# Minibinder design against a type II 2-haloalkanoic acid dehalogenase

The target is a type II 2-haloalkanoic acid dehalogenase from Actinomycetes.

Target sequence: MNLADYDALSFDCYGTLIDWETGIAAVLAPWAKEAGLGLTDEELLVAYAENEAQAVRDTPAALYSEILAEAFRRTGDRLGRPVSDEWAQRLGDSVPDWPAFDDSADALASLARDYKLVILSNVHREGFAGSNRRLGVEFDRVITAEDVKAYKPAPNHFDALDEALKEMGVPRERLLHVAQSLFHDHVPAKRHGLPSVWINRRHDRPGWGATPEPEAEYSYDLEFPDMRSFAQAARQAKG

Starting binder: NPRGRPMTAPELIRYIEELQRAIRRNERQLRKEPPESPAAIFLTARINYSRFLVESAARKLARVLA

Co-folded model of the target and the binder:
């Protein structure tokens, strides 16, 4: 695979560009401390993520702000301490507060010189608009779960991507999908016939953290530990 | 594997057994505590979390063995 052969990049956002784990833990950890639970941030996130996945399966057309709030309620019930409506709403409204990874803005600015940039994300429109203030680039297209009424790994985002590529005048074979999540992004990208780059931000740690564990087998075409390394390789290939 | 490969069936079985041992230890400690004491709340959360992990690992094991 040669990165110079591509004209457009589609990105997952949360886990790839935005540090959703830090963002969610900033709400969950104070709640858990108030409740006296004594769980670590990672333990809270692992419990949370399973409940988020279930909330998405139960209500696939809901806004991501609503998914966050419901997942938090389920997490509290599972841990034996109910979450108030105020706490649940606080998490649901928190997406704009989630920090970018320290390399995301500079990597995107570098990539924007040579590539069209597309967002392909499991988020609501307002949440992404808030997050994009931290990323600092103008994406050529933004495709959210709210736009397509579904969540990855459902095909809806990738079907909408095909339409966006036509509008941008980019041949489908010149698009590369870039993401951290093997389950949400790399599995459906392969089903859709798209090549993909794995941004493995947990390259130096065991396990999957709070990201859903992939199937027994997964595939991707290139792997990088972060967006900075990917952007450097893409710049070198173009130059 | 430090890169987070999926666990094998024997690894999942061992992991479940370790979690079940931790649950039994915490249940023994919980029986010594007054209801709704800070220690009882803490231990209950640990037990519920460990049971959640057992359920998650059991689903993964079922998929691997299918």
């Amino acid at each position: 695979m040669n990165l110079a052969d591509y004209d457009a990049l589609s990105f997952d956002c949360y886990g790839t560009l935005i540090d959703w784990e830090t963002g969610i833990a900033a709400v969950l950890a104070p709640w858990a401390k108030e409740a006296g639970l004594g769980l670590t941030d990672e333990e809270l996130l692992v419990a949370y993520a399973e409940n988020e996945a279930q909330a998405v399966r139960d209500t696939p057309a809901a806004l991501y702000s609503e998914i966050l709030a419901e997942a938090f309620r389920r997490t509290g019930d599972r841990l034996g301490r109910p979450v108030s409506d105020e706490w649940a709403q606080r998490l649901g409204d928190s997406v704009p507060d989630w920090p970018a990874f320290d390399d995301s803005a500079d990597a995107l600015a570098s990539l924007a010189r040579d590539y069209k940039l597309v967002i392909l994300s499991n988020v609501h429109r307002e949440g992404f608009a808030g997050s994009n203030r931290r990323l600092g680039v103008e994406f050529d297209r933004v495709i959210t779960a709210e736009d397509v009424k579904a969540y990855k790994p459902a095909p809806n985002h990738f079907d909408a991507l095909d339409e966006a590529l036509k509008e941008m005048g980019v041949p489908r074979e010149r698009l590369l999908h870039v993401a951290q999540s093997l389950f949400h992004d790399h599995v459906p990208a392969k089903r859709h016939g798209l090549p993909s780059v794995w941004i493995n931000r947990r390259h130096d740690r065991p396990g999957w953290g709070a990201t859903p564990e992939p199937e027994a087998e997964y595939s991707y075409d290139l792997e990088f530990p972060d967006m900075r390394s990917f952007a450097q390789a893409a710049r070198q290939a173009k130059g | 594997n430090p890169r987070g490969r999926p666990m094998t069936a024997p690894e999942l079985i061992r992991y479940i057994e370790e979690l079940q041992r931790a649950i039994r230890r915490n249940e023994r400690q919980l029986r010594k505590e007054p209801p709704e004491s800070p220690a009882a709340i803490f231990l209950t959360a640990r037990i519920n979390y460990s049971r959640f992990l057992v359920e998650s690992a059991a689903r993964k094991l079922a998929r691997v063995l299918a």

All structures and effects are computed rather than measured, with each effect drawn from a comparison of predicted interfaces.

## Helix 2 and the N-terminal loop

Carrying phenylalanine 42 to alanine and arginine 51 to lysine, the binder is predicted to bind far better than the starting design. Binder Phe42 rests on target Gly38, whereas Ala42 only grazes target Gly36 and Leu37. Position 51 skims target Arg78 either way, and binder Gly4 loses a backbone hydrogen bond to target Trp208. Removing the ring may relieve crowding, though the contacts do not explain so large a gain. This variant becomes the baseline, the best design so far.

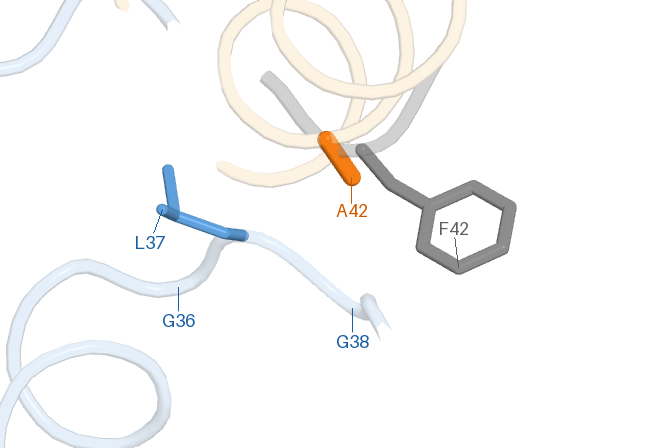
Phenylalanine 42 to alanine beside target Gly36, Leu37 and Gly38, with the old side chain gray, the new one orange and target residues blue. Dashes in these pictures mark polar contacts in a single prediction; the text counts only contacts that most of the models share.

The predicted effect of glycine 4 to histidine with alanine 45 to isoleucine on binding is strongly negative. In the baseline, binder Gly4 brushes target Gly207 and Trp208, and binder Ala45 sits against target Leu37. The variant cannot be placed reliably, so its contacts are unknown. Branched isoleucine may not fit where a methyl group does. The baseline stays.

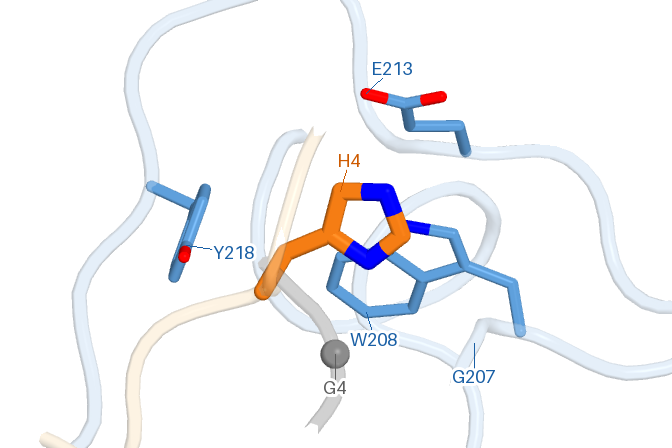
Glycine 4 to histidine, overlaid on the earlier pose near target Gly207 and Trp208.

Looking at arginine 46 to lysine with arginine 63 to tyrosine, the predicted binding verdict is highly unfavorable. Binder Arg46 forms a salt bridge with target Glu43 and a hydrogen bond to the backbone of target Gly38, while binder Arg63 pairs with target Glu215. The variant has no dependable pose and is dropped. Lysine has fewer hydrogen-bond donors than arginine and tyrosine has no positive charge, so either could be responsible.

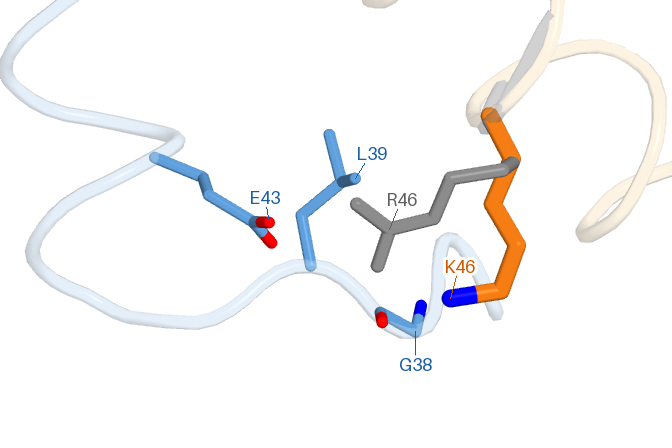
Arginine 46 to lysine, overlaid on the earlier pose near target Gly38, Leu39 and Glu43.

The variant with isoleucine 41 to leucine, asparagine 48 to tyrosine, lysine 60 to asparagine and arginine 63 to asparagine shows far poorer predicted binding. In the baseline, Ile41 and Asn48 lie against target Arg81 and Leu79, and Lys60 and Arg63 form salt bridges with target Glu213 and Glu215. Removing both positive charges opposite this acidic loop is a plausible cost, but the new placement is too uncertain to tell. None of these substitutions is kept.

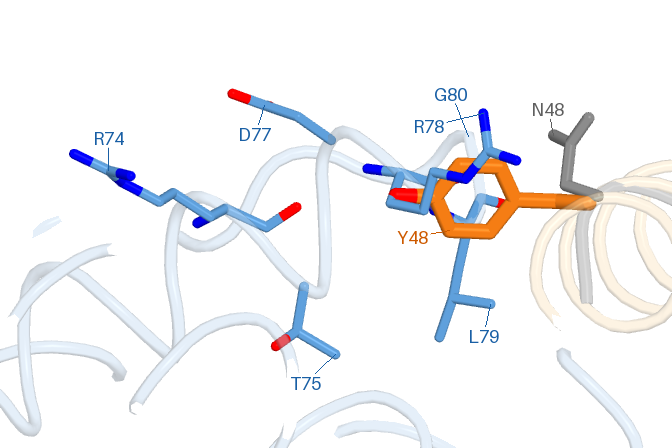
Asparagine 48 to tyrosine, overlaid on the earlier pose near target Arg78, Leu79 and Gly80.

Against this target, glycine 4 to tyrosine with threonine 44 to tyrosine is predicted to be very unfavorable. Both original residues make only glancing contact, Gly4 with target Gly207 and Trp208, and Thr44 with target Leu79. No convincing pose emerges, which suggests that light contact need not mean room for an aromatic ring. The baseline is unchanged.

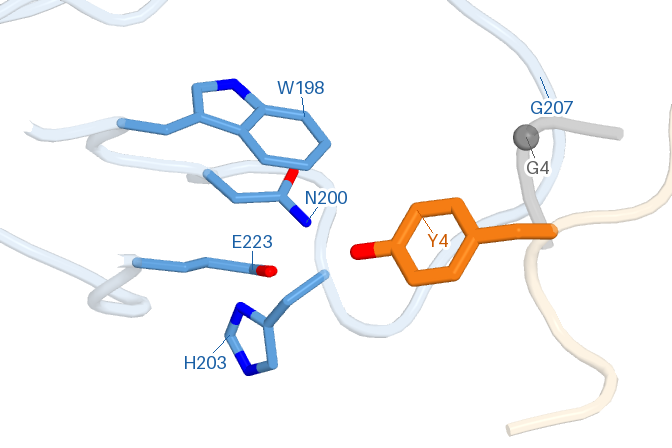
Glycine 4 to tyrosine, overlaid on the earlier pose near target Trp198, His203 and Gly207.

Swapped into the baseline, asparagine 1 to methionine, glycine 4 to aspartate, phenylalanine 52 to methionine and arginine 59 to asparagine together boost predicted binding. Binder Asp4 settles against target Pro206 and Gly207, hydrogen bonding to the latter's backbone, while binder Met1 only brushes target His203. Where Phe52 covers target Val46, Ala47, Glu50 and Arg78, the more flexible Met52 meets Ala47, Arg78 and Leu79. Position 59 gives up its salt bridge with target Glu50.

Elsewhere, binder Arg3 gains contacts with target Trp198 and Tyr220, and binder Tyr49 reaches target Val46. The added loop contacts may outweigh the lost bridge, but no single substitution can be credited. All four enter the baseline.

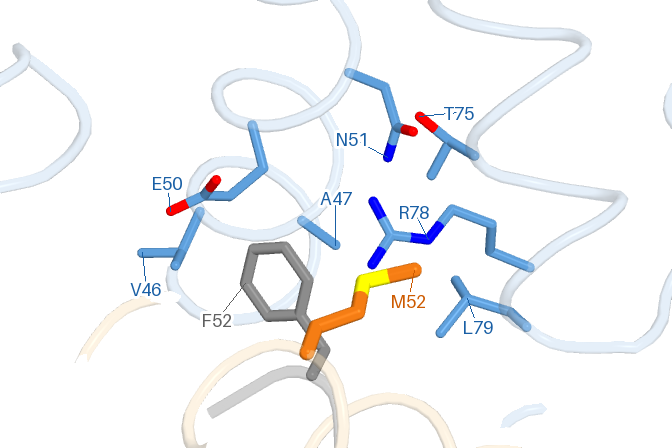
Phenylalanine 52 to methionine among target Val46, Ala47, Glu50, Arg78 and Leu79.

## The C-terminal half of helix 2

Carrying leucine 53 to alanine and lysine 60 to arginine, the binder is greatly impaired in predicted binding relative to the baseline. Position 53 loses its light touch on target Val46, and Arg60 merely grazes target Glu213 where Lys60 forms a salt bridge. The pose shifts, and binder Arg3 comes off target Trp198. Keeping the charge does not preserve the bridge here, and the variant is set aside.

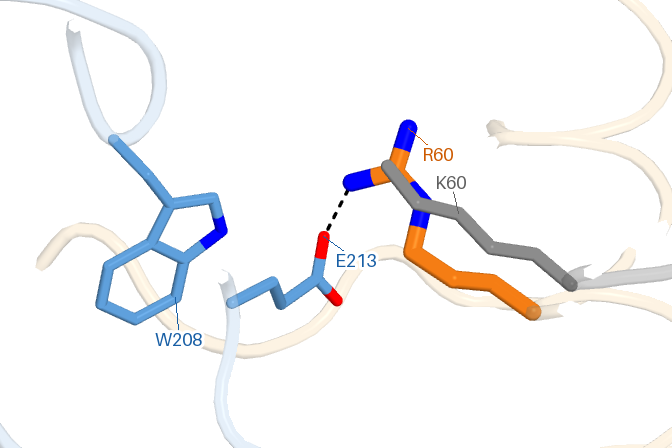
Lysine 60 to arginine beside target Trp208 and Glu213.

## The N-terminal loop and the middle of helix 2

The effect of methionine 1 to asparagine, arginine 3 to asparagine, tyrosine 49 to leucine and methionine 52 to phenylalanine on modelled binding is negative. Binder Arg3 lies on target Trp198, hydrogen bonds to Tyr220 and pairs with Glu223, whereas Asn3 only skims the nearby target loop. Binder Leu49 keeps target Glu43 and Ala47 but loses Leu39 and Val46, perhaps because it cannot span what a ring can. In the shifted pose, binder Phe52 meets target Glu50 and Arg78, binder Asn1 has no stable partner, and binder Asp4 leaves target Gly207. The baseline stands.

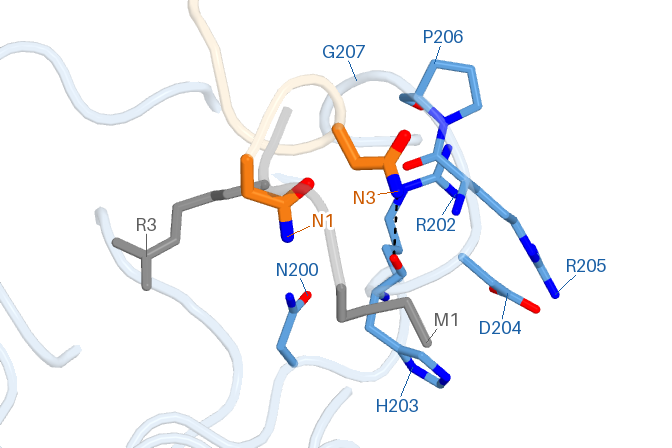
Arginine 3 to asparagine and methionine 1 to asparagine near target Arg202, His203 and Pro206, with the old binder overlaid on the new pose.

Looking at arginine 3 to asparagine with asparagine 48 to serine, the computed binding verdict is strongly unfavorable. Besides Arg3, this replaces a binder residue that touches target Leu79 and hydrogen bonds to the backbone of target Arg78. Serine may be too short to do the same, though without a trustworthy pose that remains a guess. Neither substitution is retained.

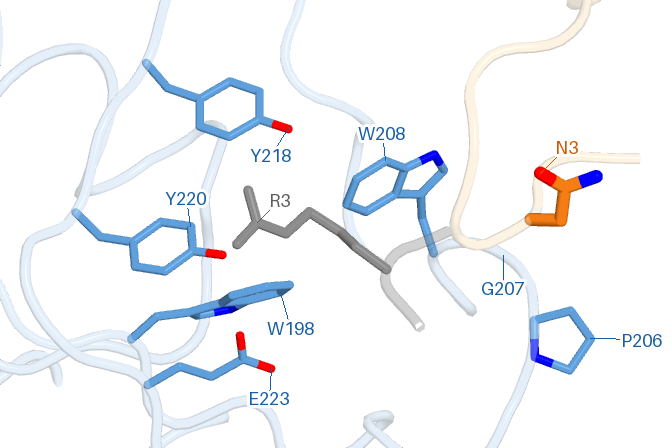
Arginine 3 to asparagine, overlaid on the earlier pose near target Trp198, Tyr220 and Glu223.

The variant with alanine 42 to tyrosine and threonine 44 to tyrosine shows poorer predicted binding. Both rings turn marginal contacts into closer packing, Tyr42 against target Gly38 and Tyr44 against target Leu79 and Gly80. Meanwhile, binder Arg3 trades target Trp198, Tyr220 and Glu223 for the backbones of Arg202 and His203. Rings laid on glycine-containing loops may bury too little surface to pay for that rearrangement. The baseline remains.

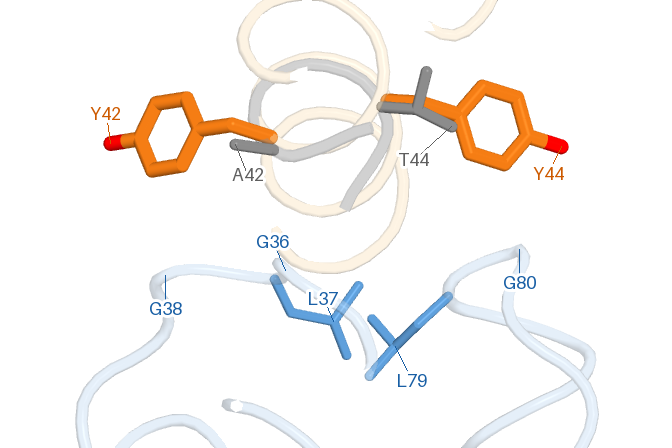
Alanine 42 to tyrosine and threonine 44 to tyrosine beside target Gly38, Leu79 and Gly80.

For binding to this target, aspartate 4 to serine with alanine 42 to isoleucine is computed to be very unfavorable. Binder Ser4 still touches target Gly207 but lacks the aspartate's hydrogen bond and its contact with target Pro206. Binder Arg3 also loses its bond to target Tyr220, and Ile42 only grazes target Gly36 and Gly38. A looser loop and unproductive bulk may both contribute, and the pair is discarded.

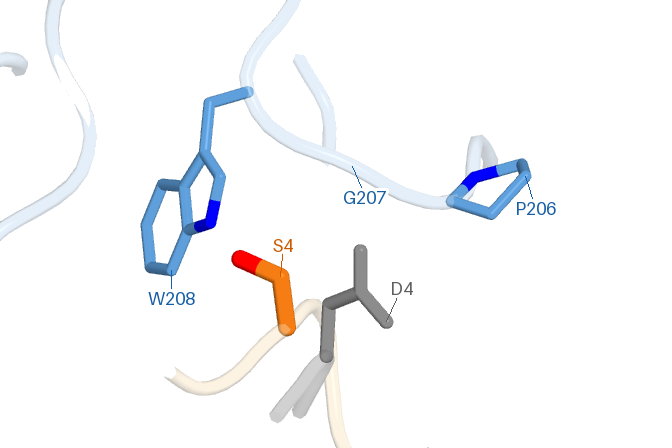
Aspartate 4 to serine beside target Pro206, Gly207 and Trp208.

Swapped into the baseline, arginine 3 to glycine and tyrosine 49 to phenylalanine boost predicted binding. Binder Phe49 covers target Leu39, Glu43, Val46 and Ala47 just as tyrosine does, and this largely nonpolar patch may prefer a ring without a hydroxyl. Binder Gly3 gives up the arginine's interactions and just brushes target Gly207 and Trp208.

Binder Met52 gains contact with target Glu50, but Asp4 and Asn48 come away from target Gly207 and Leu79, respectively. With so much lost, the contacts do not readily explain the improvement. Both substitutions join the baseline.

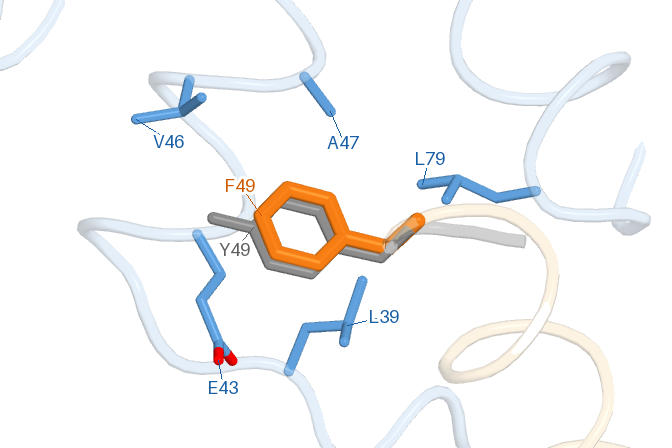
Tyrosine 49 to phenylalanine among target Leu39, Glu43, Val46 and Ala47.

## The helix 2 face opposite target Leu37 to Ala47

Carrying glycine 3 to leucine, alanine 45 to tyrosine, arginine 46 to lysine and leucine 53 to tyrosine, the binder is expected to bind far more weakly than the baseline. The substitutions enlarge the residues facing target Trp208, Leu37 and Val46, and replace the arginine linking target Gly38 and Glu43. Crowding at binder position 45 is one possible cause, but the variant cannot be positioned with confidence. It is not carried forward.

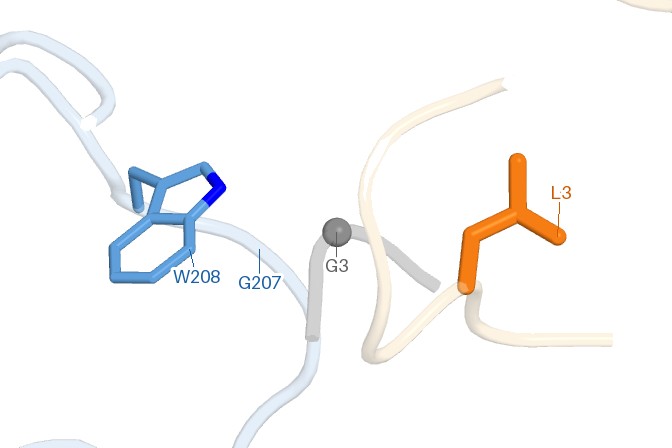
Glycine 3 to leucine, overlaid on the earlier pose near target Gly207 and Trp208.

The predicted effect of isoleucine 41 to valine with phenylalanine 49 to proline on binding is sharply negative. Valine shortens the side chain resting on target Arg81. Proline removes the ring covering target Leu39, Glu43, Val46 and Ala47 and, lacking a backbone amide hydrogen, probably distorts helix 2 as well. The resulting pose is unreliable, and the baseline holds.

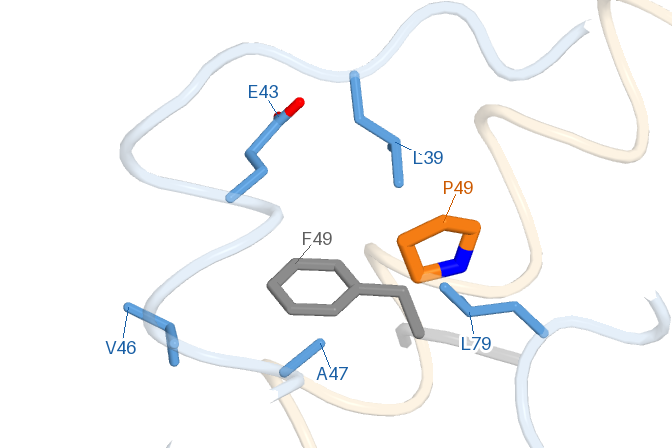
Phenylalanine 49 to proline with target Leu39, Glu43, Val46 and Ala47.

Looking at alanine 42 to isoleucine with arginine 46 to methionine, the modelled binding verdict is highly unfavorable. Methionine can reproduce neither the arginine's salt bridge with target Glu43 nor its hydrogen bond to target Gly38, and isoleucine adds bulk beside target Gly36 and Leu37. Either might explain why no credible placement is found. Both are left out.

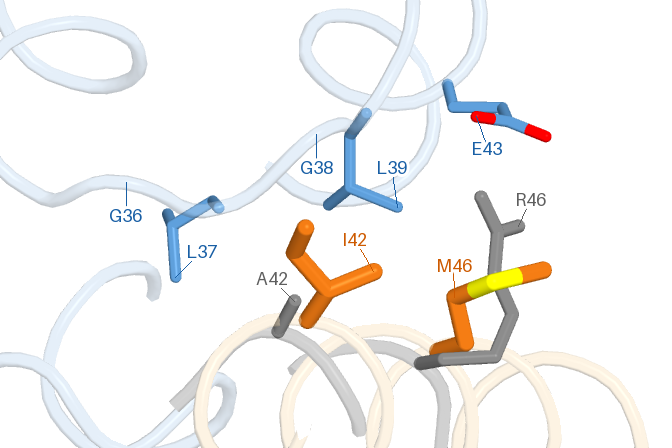
Arginine 46 to methionine and alanine 42 to isoleucine with target Gly36, Leu37, Gly38 and Glu43.

The variant with aspartate 4 to glutamate, glutamate 36 to tyrosine, arginine 46 to lysine and phenylalanine 49 to tyrosine shows much poorer predicted binding. Binder position 36 loses its salt bridge with target Arg81, Lys46 holds target Glu43 but misses the Gly38 backbone, and Tyr49 no longer lies against target Leu39. Position 4 still skims target Trp208, while binder Asn48 moves its hydrogen bond from target Arg78 to Leu79. The lost polar interactions are plausible causes, and the baseline is kept.

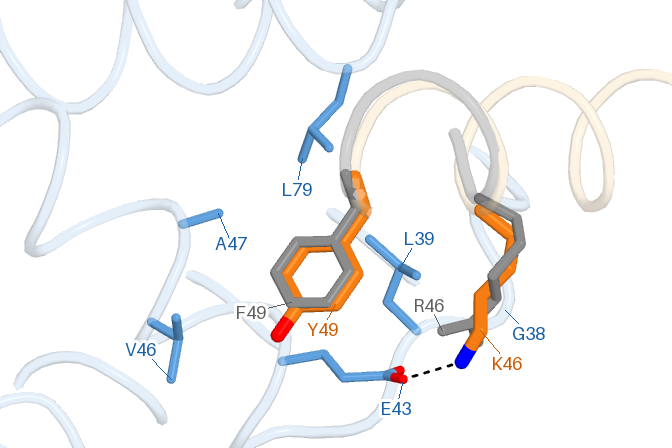
Phenylalanine 49 to tyrosine and arginine 46 to lysine among target Gly38, Leu39, Glu43 and Val46.

## The whole interface

The best design overall is the variant that introduces Gly3 and Phe49, retaining Met1, Asp4, Ala42, Lys51, Met52 and Asn59 from earlier baselines. Its interface is modelled with confidence, and it is predicted to bind far better than the starting design.

Final binder: MPGDRPMTAPELIRYIEELQRAIRRNERQLRKEPPESPAAIALTARINFSKMLVESAANKLARVLA

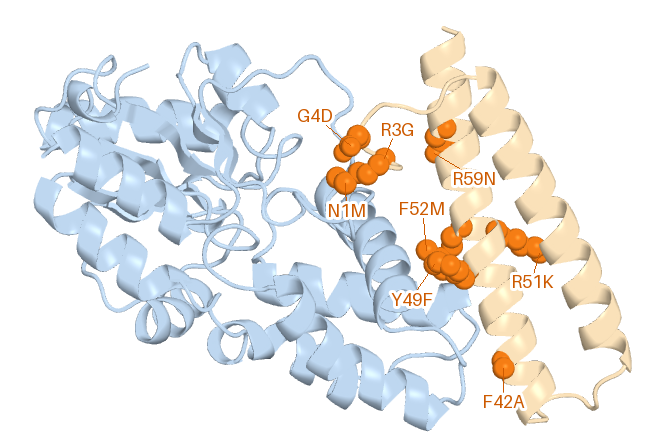
The final complex, with the target pale blue, the binder pale orange and side chains that differ from the start as orange spheres.

The predictions favor a helix with a nonpolar center: phenylalanine at binder position 49 over target Leu39, Glu43, Val46 and Ala47, methionine at 52 against target Ala47, Glu50 and Arg78, and small alanines at 42 and 45 beside target Leu37. Complementary charges surround it. Binder Arg46, Lys60 and Arg63 pair with target Glu43, Glu213 and Glu215, while binder Glu36 and Glu55 pair with target Arg81 and Arg78. Binder Ile41 rests on target Arg81, and binder Asn48 and Ser56 hydrogen bond to the target's Arg78 backbone and Glu50. Arginines at binder positions 3 and 59 appear dispensable.

Because every variant combines substitutions, preferences at single positions are inferences. With that caution, the predictions favor avoiding bulky residues at binder positions 42, 44 and 45, aromatic rings at 4, leucine or proline at 49, and replacements for Arg46 or Lys60, even ones that keep the positive charge.